# Reading a nanobody interface, mutation by mutation

The starting design is a 122-residue nanobody whose CDR3 lies against the target's helices, while CDR2 and framework residues gather around a neighbouring loop. The target is a hybrid cluster protein-associated redox disulfide domain-containing protein from Thermosyntropha, possibly just one domain of it.

Target sequence: MLNKEMLVVDVVEKFPCTEEVFKKYEEKAGNCIMCSHLFNTLEAVSRDYGLDLEQFMQDLEQSIKKGERVIF

Starting nanobody: EVQLQASGGGFVQPGGSLRLSCAASGAIFNALGVGWFRQAPGKEREFVSAILFGEPDKHYYADSVKGRFTISRDNSKNTVYLQMNSLRAEDTATYYCAWIFRDGGGRLLIYWGQGTQVTVSS

Here is the predicted structure of the unmutated complex.
């Protein structure tokens, strides 16, 4: 489960599949979240880009669950 | 291929100072920035400080180190420094630098240096 206080870089490193979620939100915002907020918390990203924090977190967690269905 | 050389760790008394260096060589074009992380035994790796390269550079600090640590880079842009002042026992950890790039497909590439030990003890 993700925590809103986690940094973008930590999330992408632990769960590489989340990178696509960040790219989706970057297209909406017209800005590169992973370039400008890589070392900011998920909460700060949602605040700075006017995102719905709960939806943002849910999208990230869903991408992690899809990635976990890959057998190790 | 990027090759990283981290140095500057050591043993220091509380209140002392150390300067860590992280030098990169190889394919260093278009680096986005450098992060410093630390890990103490039995704990998860935590963020310490970062610099995102730009005009101007953007500097980031974890709350626990603000006002005590300063991140910078040299004019050649191949080396990033972490100046650590007013060190405390809780700063004891292995410190890692990570160079961050974006490849031609837009993916983040993170290259980790080998750790350097910082021990703060009376």
């Amino acid at each position: 489960m993700l925590n809103k206080e986690m940094l973008v870089v930590d999330v992408v490193e632990k769960f590489p599949c989340t990178e696509e979620v960040f790219k989706k939100y970057e297209e909406k915002a017209g800005n590169c979240i992973m370039c400008s907020h890589l070392f900011n918390t998920l909460e700060a990203v949602s605040r700075d880009y006017g995102l719905d924090l709960e939806q943002f977190m849910q999208d990230l967690e869903q991408s992690i669950k899809k990635g976990e269905r890959v057998i190790f | 291929e990027v090759q990283l050389q981290a140095s500057g760790g050591g043993f220091v008394q509380p209140g002392g100072s150390l300067r860590l260096s992280c030098a990169a060589s190889g394919a260093i074009f278009n680096a986005l920035g450098v992060g410093w992380f630390r890990q103490a035994p039995g704990k998860e790796r935590e963020f310490v400080s970062a610099i995102l390269f730009g005009e101007p550079d953007k500097h980031y600090y974890a709350d626990s180190v603000k006002g005590r640590f300063t991140i910078s880079r040299d004019n050649s842009k191949n080396t990033v420094y972490l100046q650590m002042n007013s060190l405390r026992a809780e700063d004891t950890a292995t410190y890692y630098c990570a160079w961050i790039f974006r490849d031609g497909g837009g993916r983040l590439l993170i290259y980790w240096g080998q750790g350097t030990q910082v021990t703060v003890s009376s």

Numbering is sequential along each chain. Binder F47, A50, L52, Y60 and I100 surround target F39. Binder R102 and L108 meet target M34, while binder R45, I110 and W112 engage target E13.

All structures and binding effects here are computed, not measured. Each step mutates the incumbent, the best design so far, and is compared with it.

## Step 1: L32H

What does L32H do in CDR1?

Prediction: Binding is weaker, and the incumbent stays. Binder L32 has no stable contact, and the histidine variant cannot be placed with confidence, so contacts offer no explanation.

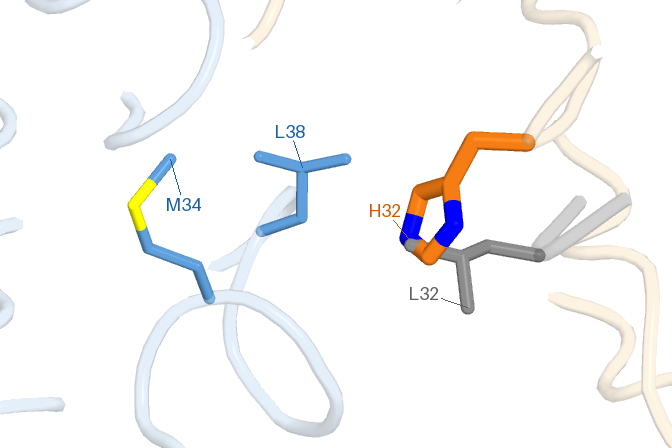
L32H near target M34 and L38, with the old side chain gray, the new one orange and target residues blue. In every panel, a dashed line is a polar contact in that particular model; the discussion ignores those that don't recur across predictions.

## Step 2: L52Q and I110A

How does L52Q in CDR2 fare alongside I110A in CDR3?

Prediction: Binding is about unchanged, and neither mutation is kept. Binder Q52 retains leucine's contact with target F39 and adds hydrogen bonds to the backbone of target C35 and L38. Binder A110 still touches target E13, but binder R45 loses its salt bridge there. Gains and losses may cancel.

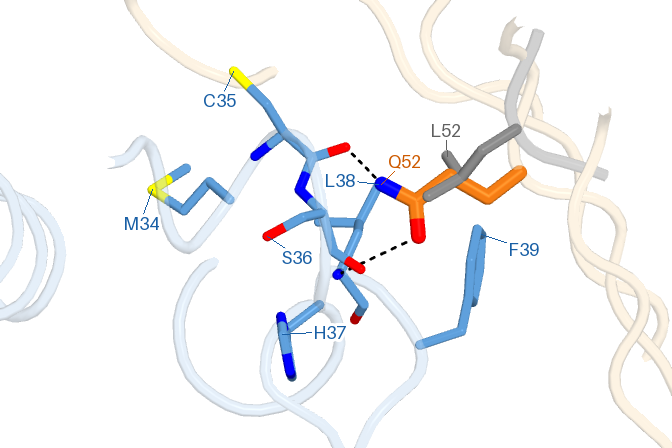
L52Q beside target residues M34 through F39.

## Step 3: G35Y and I100F

What follows from introducing aromatic rings with G35Y in CDR1 and I100F in CDR3?

Prediction: The pair comes out behind and is dropped. In the incumbent, binder G35 grazes target F39, and binder I100 rests on target L38 and F39. The variant has no reliable pose, perhaps because one or both rings crowd this loop.

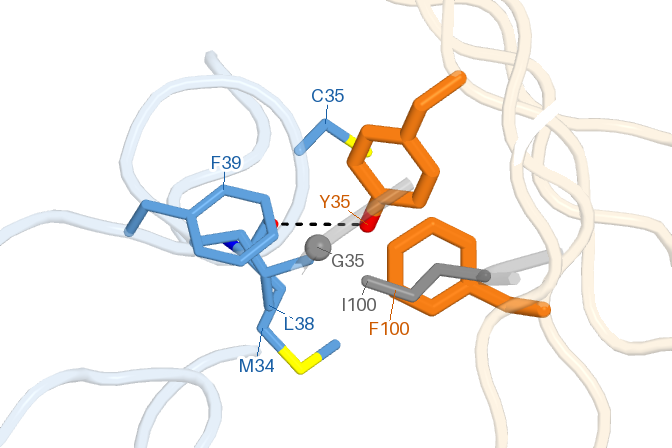
I100F and G35Y near target M34, C35, L38 and F39.

## Step 4: G33A and R107S

What is the effect of G33A in CDR1 with R107S in CDR3?

Prediction: Binding is stronger, and both mutations carry forward. Binder A33 sets a methyl group against target F39, where glycine made no lasting contact. Binder S107 hydrogen-bonds to target E19 and K23, whereas arginine only brushed E19. Either could outweigh the hydrogen bonds lost by binder Y60 and W112.

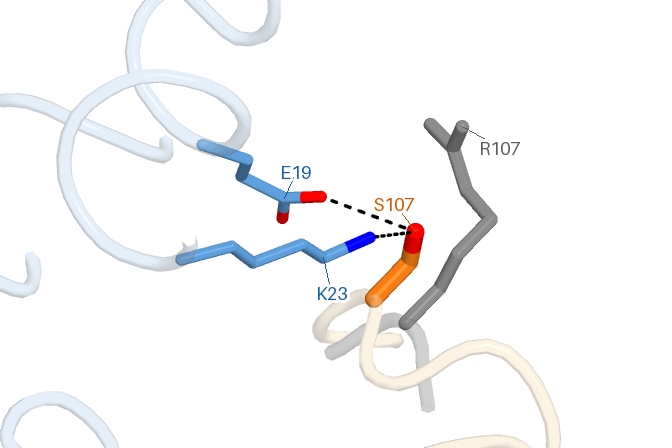
R107S with target E19 and K23.

## Step 5: A50G

What happens when A50G removes a methyl group from CDR2?

Prediction: The variant comes out ahead and becomes the incumbent. Binder A50 sat against target F39, which G50 hardly reaches. Lost packing does not explain the gain, though glycine may leave the ring more room.

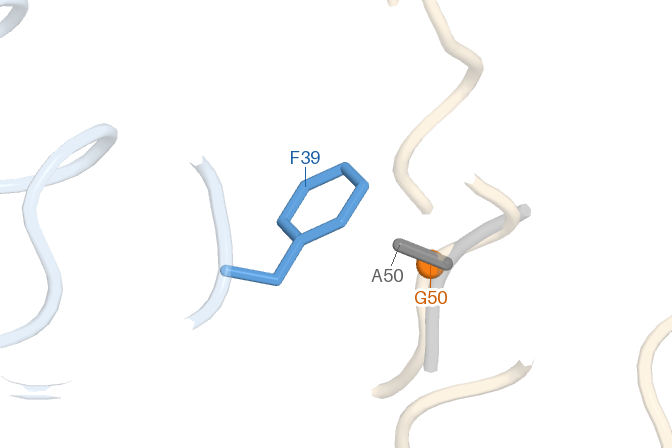
A50G beside target F39.

## Step 6: G50N and L52I

How does CDR2 respond to G50N and L52I?

Prediction: Binding is far weaker, so the incumbent stands. Binder G50 lies near target F39 and binder L52 touches target S36, but the variant's placement is uncertain. A polar asparagine could crowd F39, although the pair cannot separate its effect from isoleucine's.

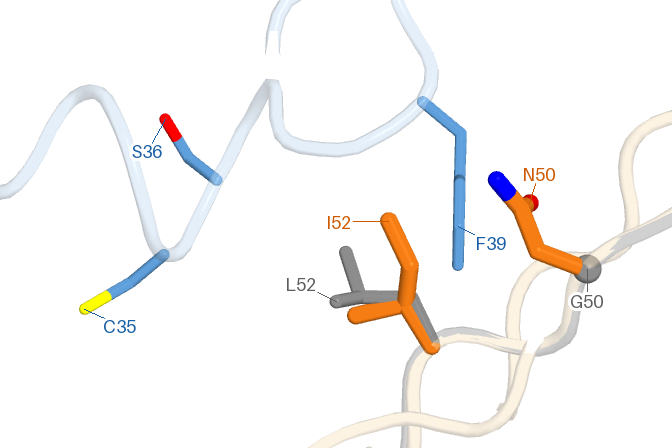
L52I and G50N, laid onto the earlier design's pose, with target C35, S36 and F39.

## Step 7: G106Y and L108R

What do G106Y and L108R bring to CDR3?

Prediction: This variant falls behind and is discarded. Binder Y106 lies against target E19 and K23, giving more contact than glycine did. Binder R108 still reaches target M34, but loses leucine's packing on target V12 and its backbone hydrogen bond to E19. A charge may suit this partly nonpolar spot poorly.

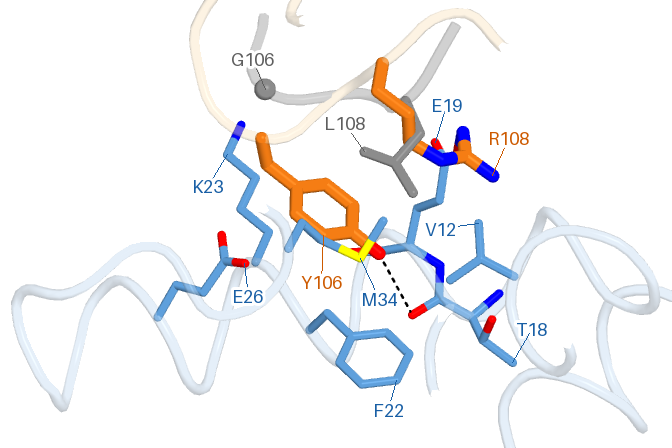
L108R and G106Y among target residues including V12, E19, K23 and M34.

## Step 8: I100G and I110F

What comes of redistributing CDR3's bulk with I100G and I110F?

Prediction: Binding weakens sharply, and the pair is rejected. Binder G100 gives up isoleucine's hold on target L38 and F39. The pose shifts, and binder F110 meets target V9 and L38, where I110 met E13. Removing a hydrophobic support at 100 is a plausible cause.

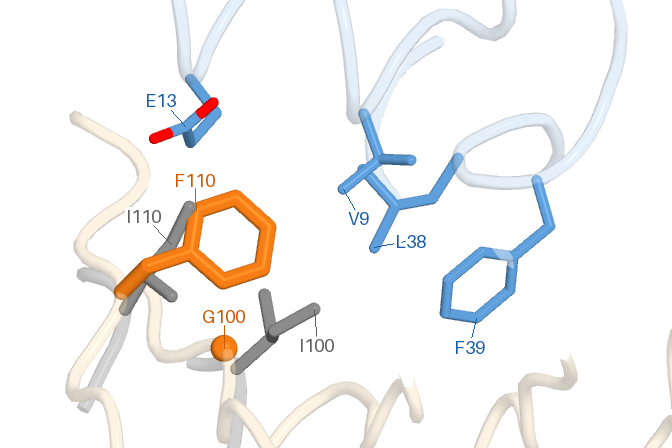
I110F and I100G with target V9, E13, L38 and F39.

## Step 9: L108I and I110F

How does I110F perform when paired with L108I?

Prediction: The combination comes out ahead and is adopted. Binder F110 spans target V9, V12 and E13, extending isoleucine's reach onto nonpolar surface. Binder I108 leaves V12 but preserves the target M34 contact and the backbone bond to target E19. This suggests that step 8 suffered mainly from I100G.

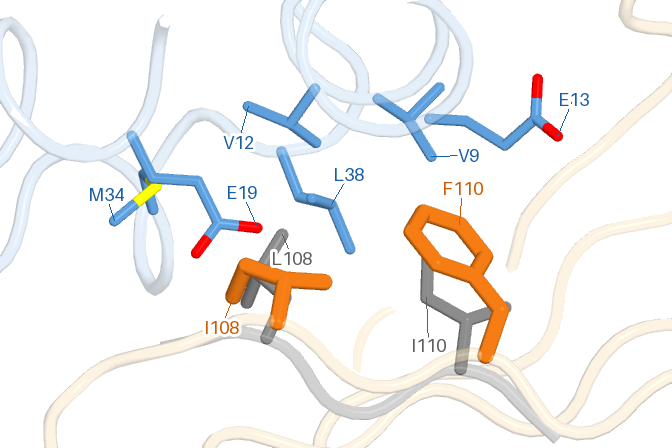
L108I and I110F with target V9, V12, E13, E19, M34 and L38.

## Step 10: L52V and I108F

Where do L52V and I108F leave the design?

Prediction: Binding is weaker, and the incumbent remains. Binder V52 touches target F39, where leucine touched S36. Binder F108 keeps its backbone bond and adds target V12 and L38, while binder L32 loses L38. These contacts do not clearly account for the decline.

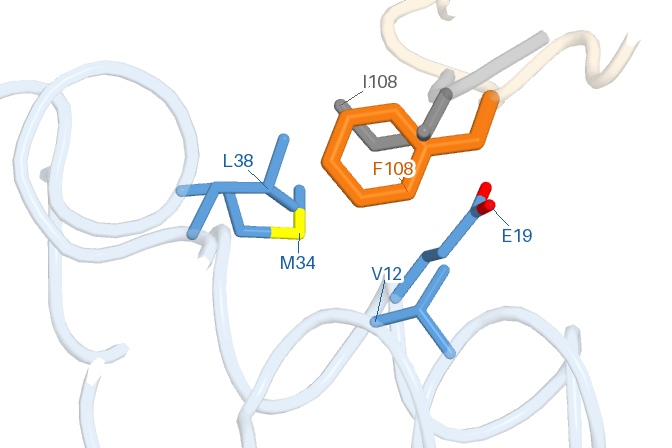
I108F with target V12, E19, M34 and L38.

## Step 11: L32H, R102W and I108L

What results from L32H in CDR1 with R102W and I108L in CDR3?

Prediction: Binding strengthens, and all three are kept. Binder H32 stays against target C35 and trades leucine's L38 contact for a hydrogen bond to the target M34 backbone. Binder W102 covers target M34 and C35, replacing arginine's salt bridge to target E26 and contact with C32. Binder L108 holds target M34 and E19 much as isoleucine did.

Tryptophan plausibly suits these sulfur-containing side chains, but no mutation is isolated. L32H alone came out behind in step 1, so its value may depend on its surroundings.

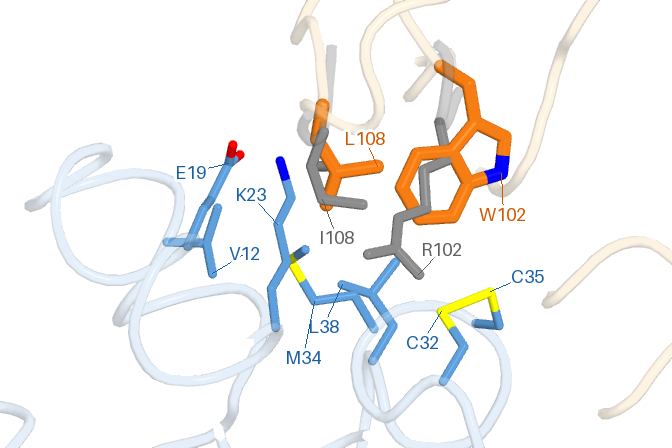
R102W and I108L among target residues including E19, C32, M34 and C35.

## Step 12: L52I

What does L52I do on its own?

Prediction: The variant finishes about level, and leucine stays. Binder L52 now touches target S36, L38 and F39, while I52 touches only F39. This tolerance points toward G50N as the problem in step 6, though the background differs.

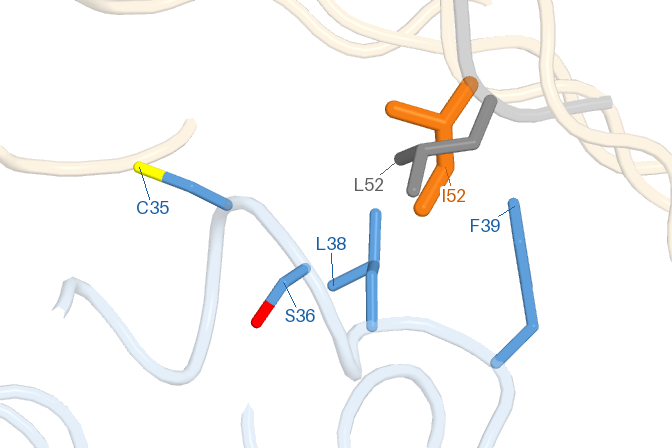
L52I with target C35, S36, L38 and F39.

## Step 13: G105E and F110R

How do the charges introduced by G105E and F110R affect CDR3?

Prediction: The pair lands far behind and is set aside. Binder E105 finds no steady partner, where glycine skimmed target K23. Binder R110 forms salt bridges with target E13 and E19 but loses phenylalanine's packing on target V9. Hydrogen bonds from binder H32 and L108 also vanish. Charge pairing apparently fails to cover these losses.

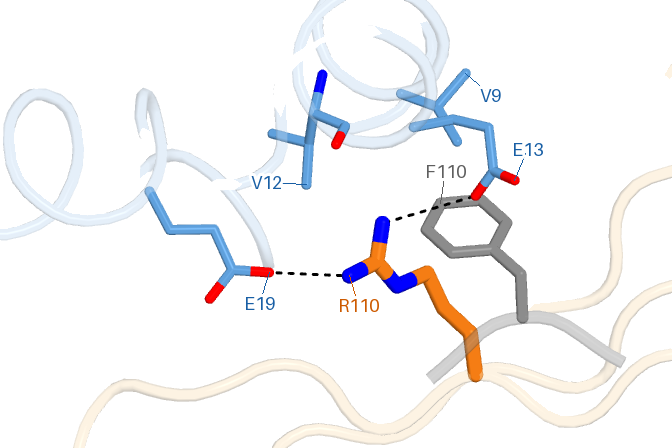
F110R with target V9, V12, E13 and E19.

## Step 14: L52M and F110D

What happens with L52M in CDR2 and F110D in CDR3?

Prediction: Binding is much weaker, and neither mutation survives. Binder L52 contacts the target's F39 loop and binder F110 covers target V9 and E13, but no dependable pose emerges for their replacements. Aspartate could repel E13, while methionine's share is unknown.

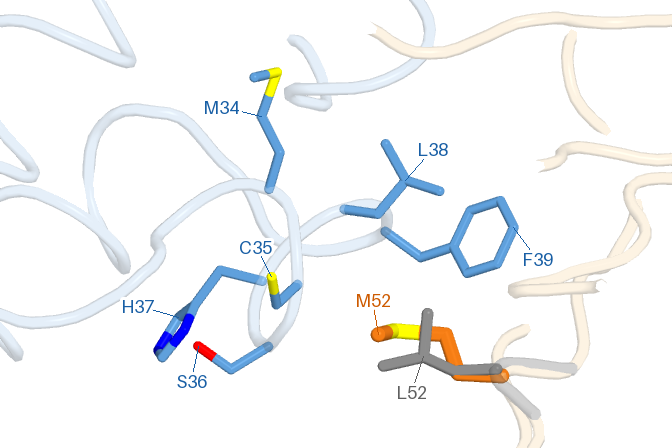
L52M beside target residues M34 through F39.

## Step 15: G106N

What does adding an amide to CDR3 through G106N do?

Prediction: Binding barely changes, so glycine stays. Binder N106 keeps glycine's backbone hydrogen bond to target K23 and adds packing against that lysine, with no evident benefit.

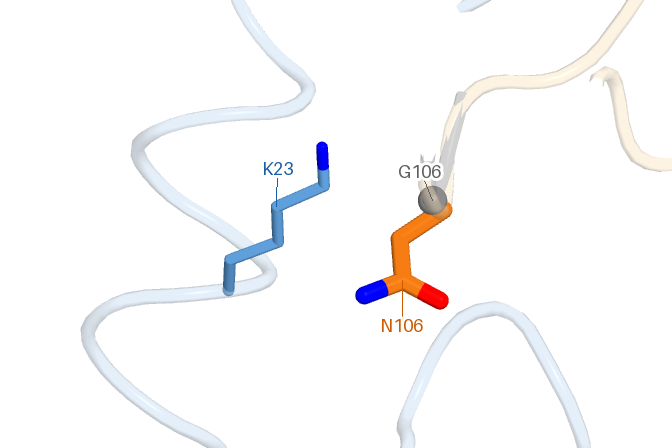
G106N beside target K23.

## Step 16: G106D

How does a negative charge from G106D fare there?

Prediction: The result is roughly a tie, and the incumbent holds. Binder D106 exchanges the backbone bond for a salt bridge to target K23, and binder S107 gains a hydrogen bond to that lysine. Competition from water may limit their worth.

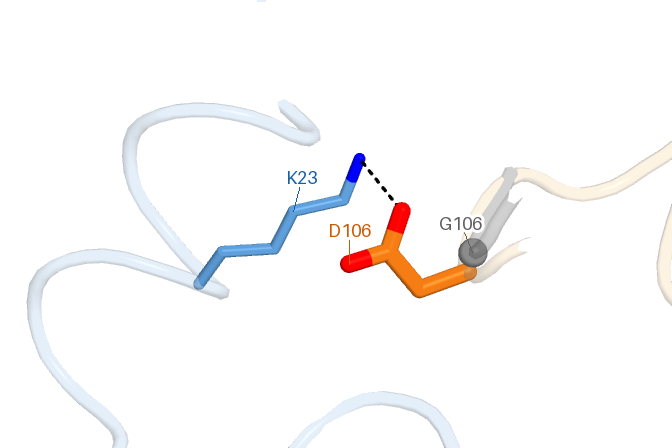
G106D beside target K23.

## The final design

The best design comes from step 11 and differs from the start by L32H, G33A, A50G, R102W, R107S and I110F. Its predicted binding is far stronger, with a confidently modelled interface.

Final nanobody: EVQLQASGGGFVQPGGSLRLSCAASGAIFNAHAVGWFRQAPGKEREFVSGILFGEPDKHYYADSVKGRFTISRDNSKNTVYLQMNSLRAEDTATYYCAWIFWDGGGSLLFYWGQGTQVTVSS

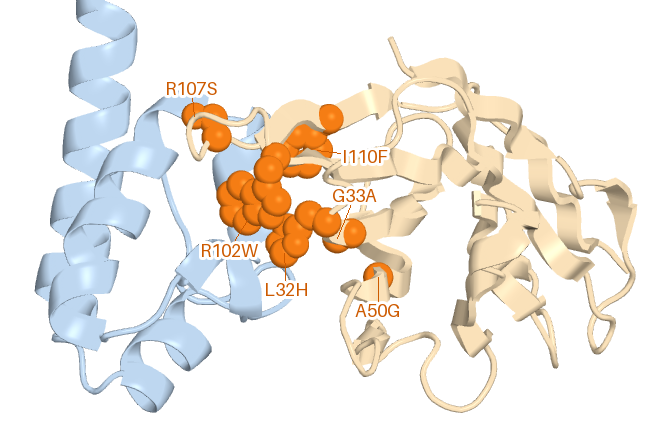
The final complex, target pale blue and binder pale orange, with side chains that differ from the start as orange spheres.

## What this target wants

The predictions favor nonpolar coverage of three patches. Target L38 and F39 are enclosed by binder A33, F47, L52, Y60 and I100, with glycine preferred at 50. Target M34 and C35 are covered by binder W102, with H32 and L108 alongside. Target V9 and E13 take the aromatic binder F110, supported by framework F37, W112 and the R45 salt bridge.

At target E19 and K23, the favored designs use a small polar S107 and backbone hydrogen bonds from binder 106 and 108. Binder 106 accepts glycine, asparagine or aspartate, and 52 tolerates isoleucine.

On the evidence of paired mutations, the predictions argue against bulk at binder 35 or 50, glycine or phenylalanine at 100, arginine at 108, and either charge at 110. An added salt bridge alone is no reason to expect stronger binding.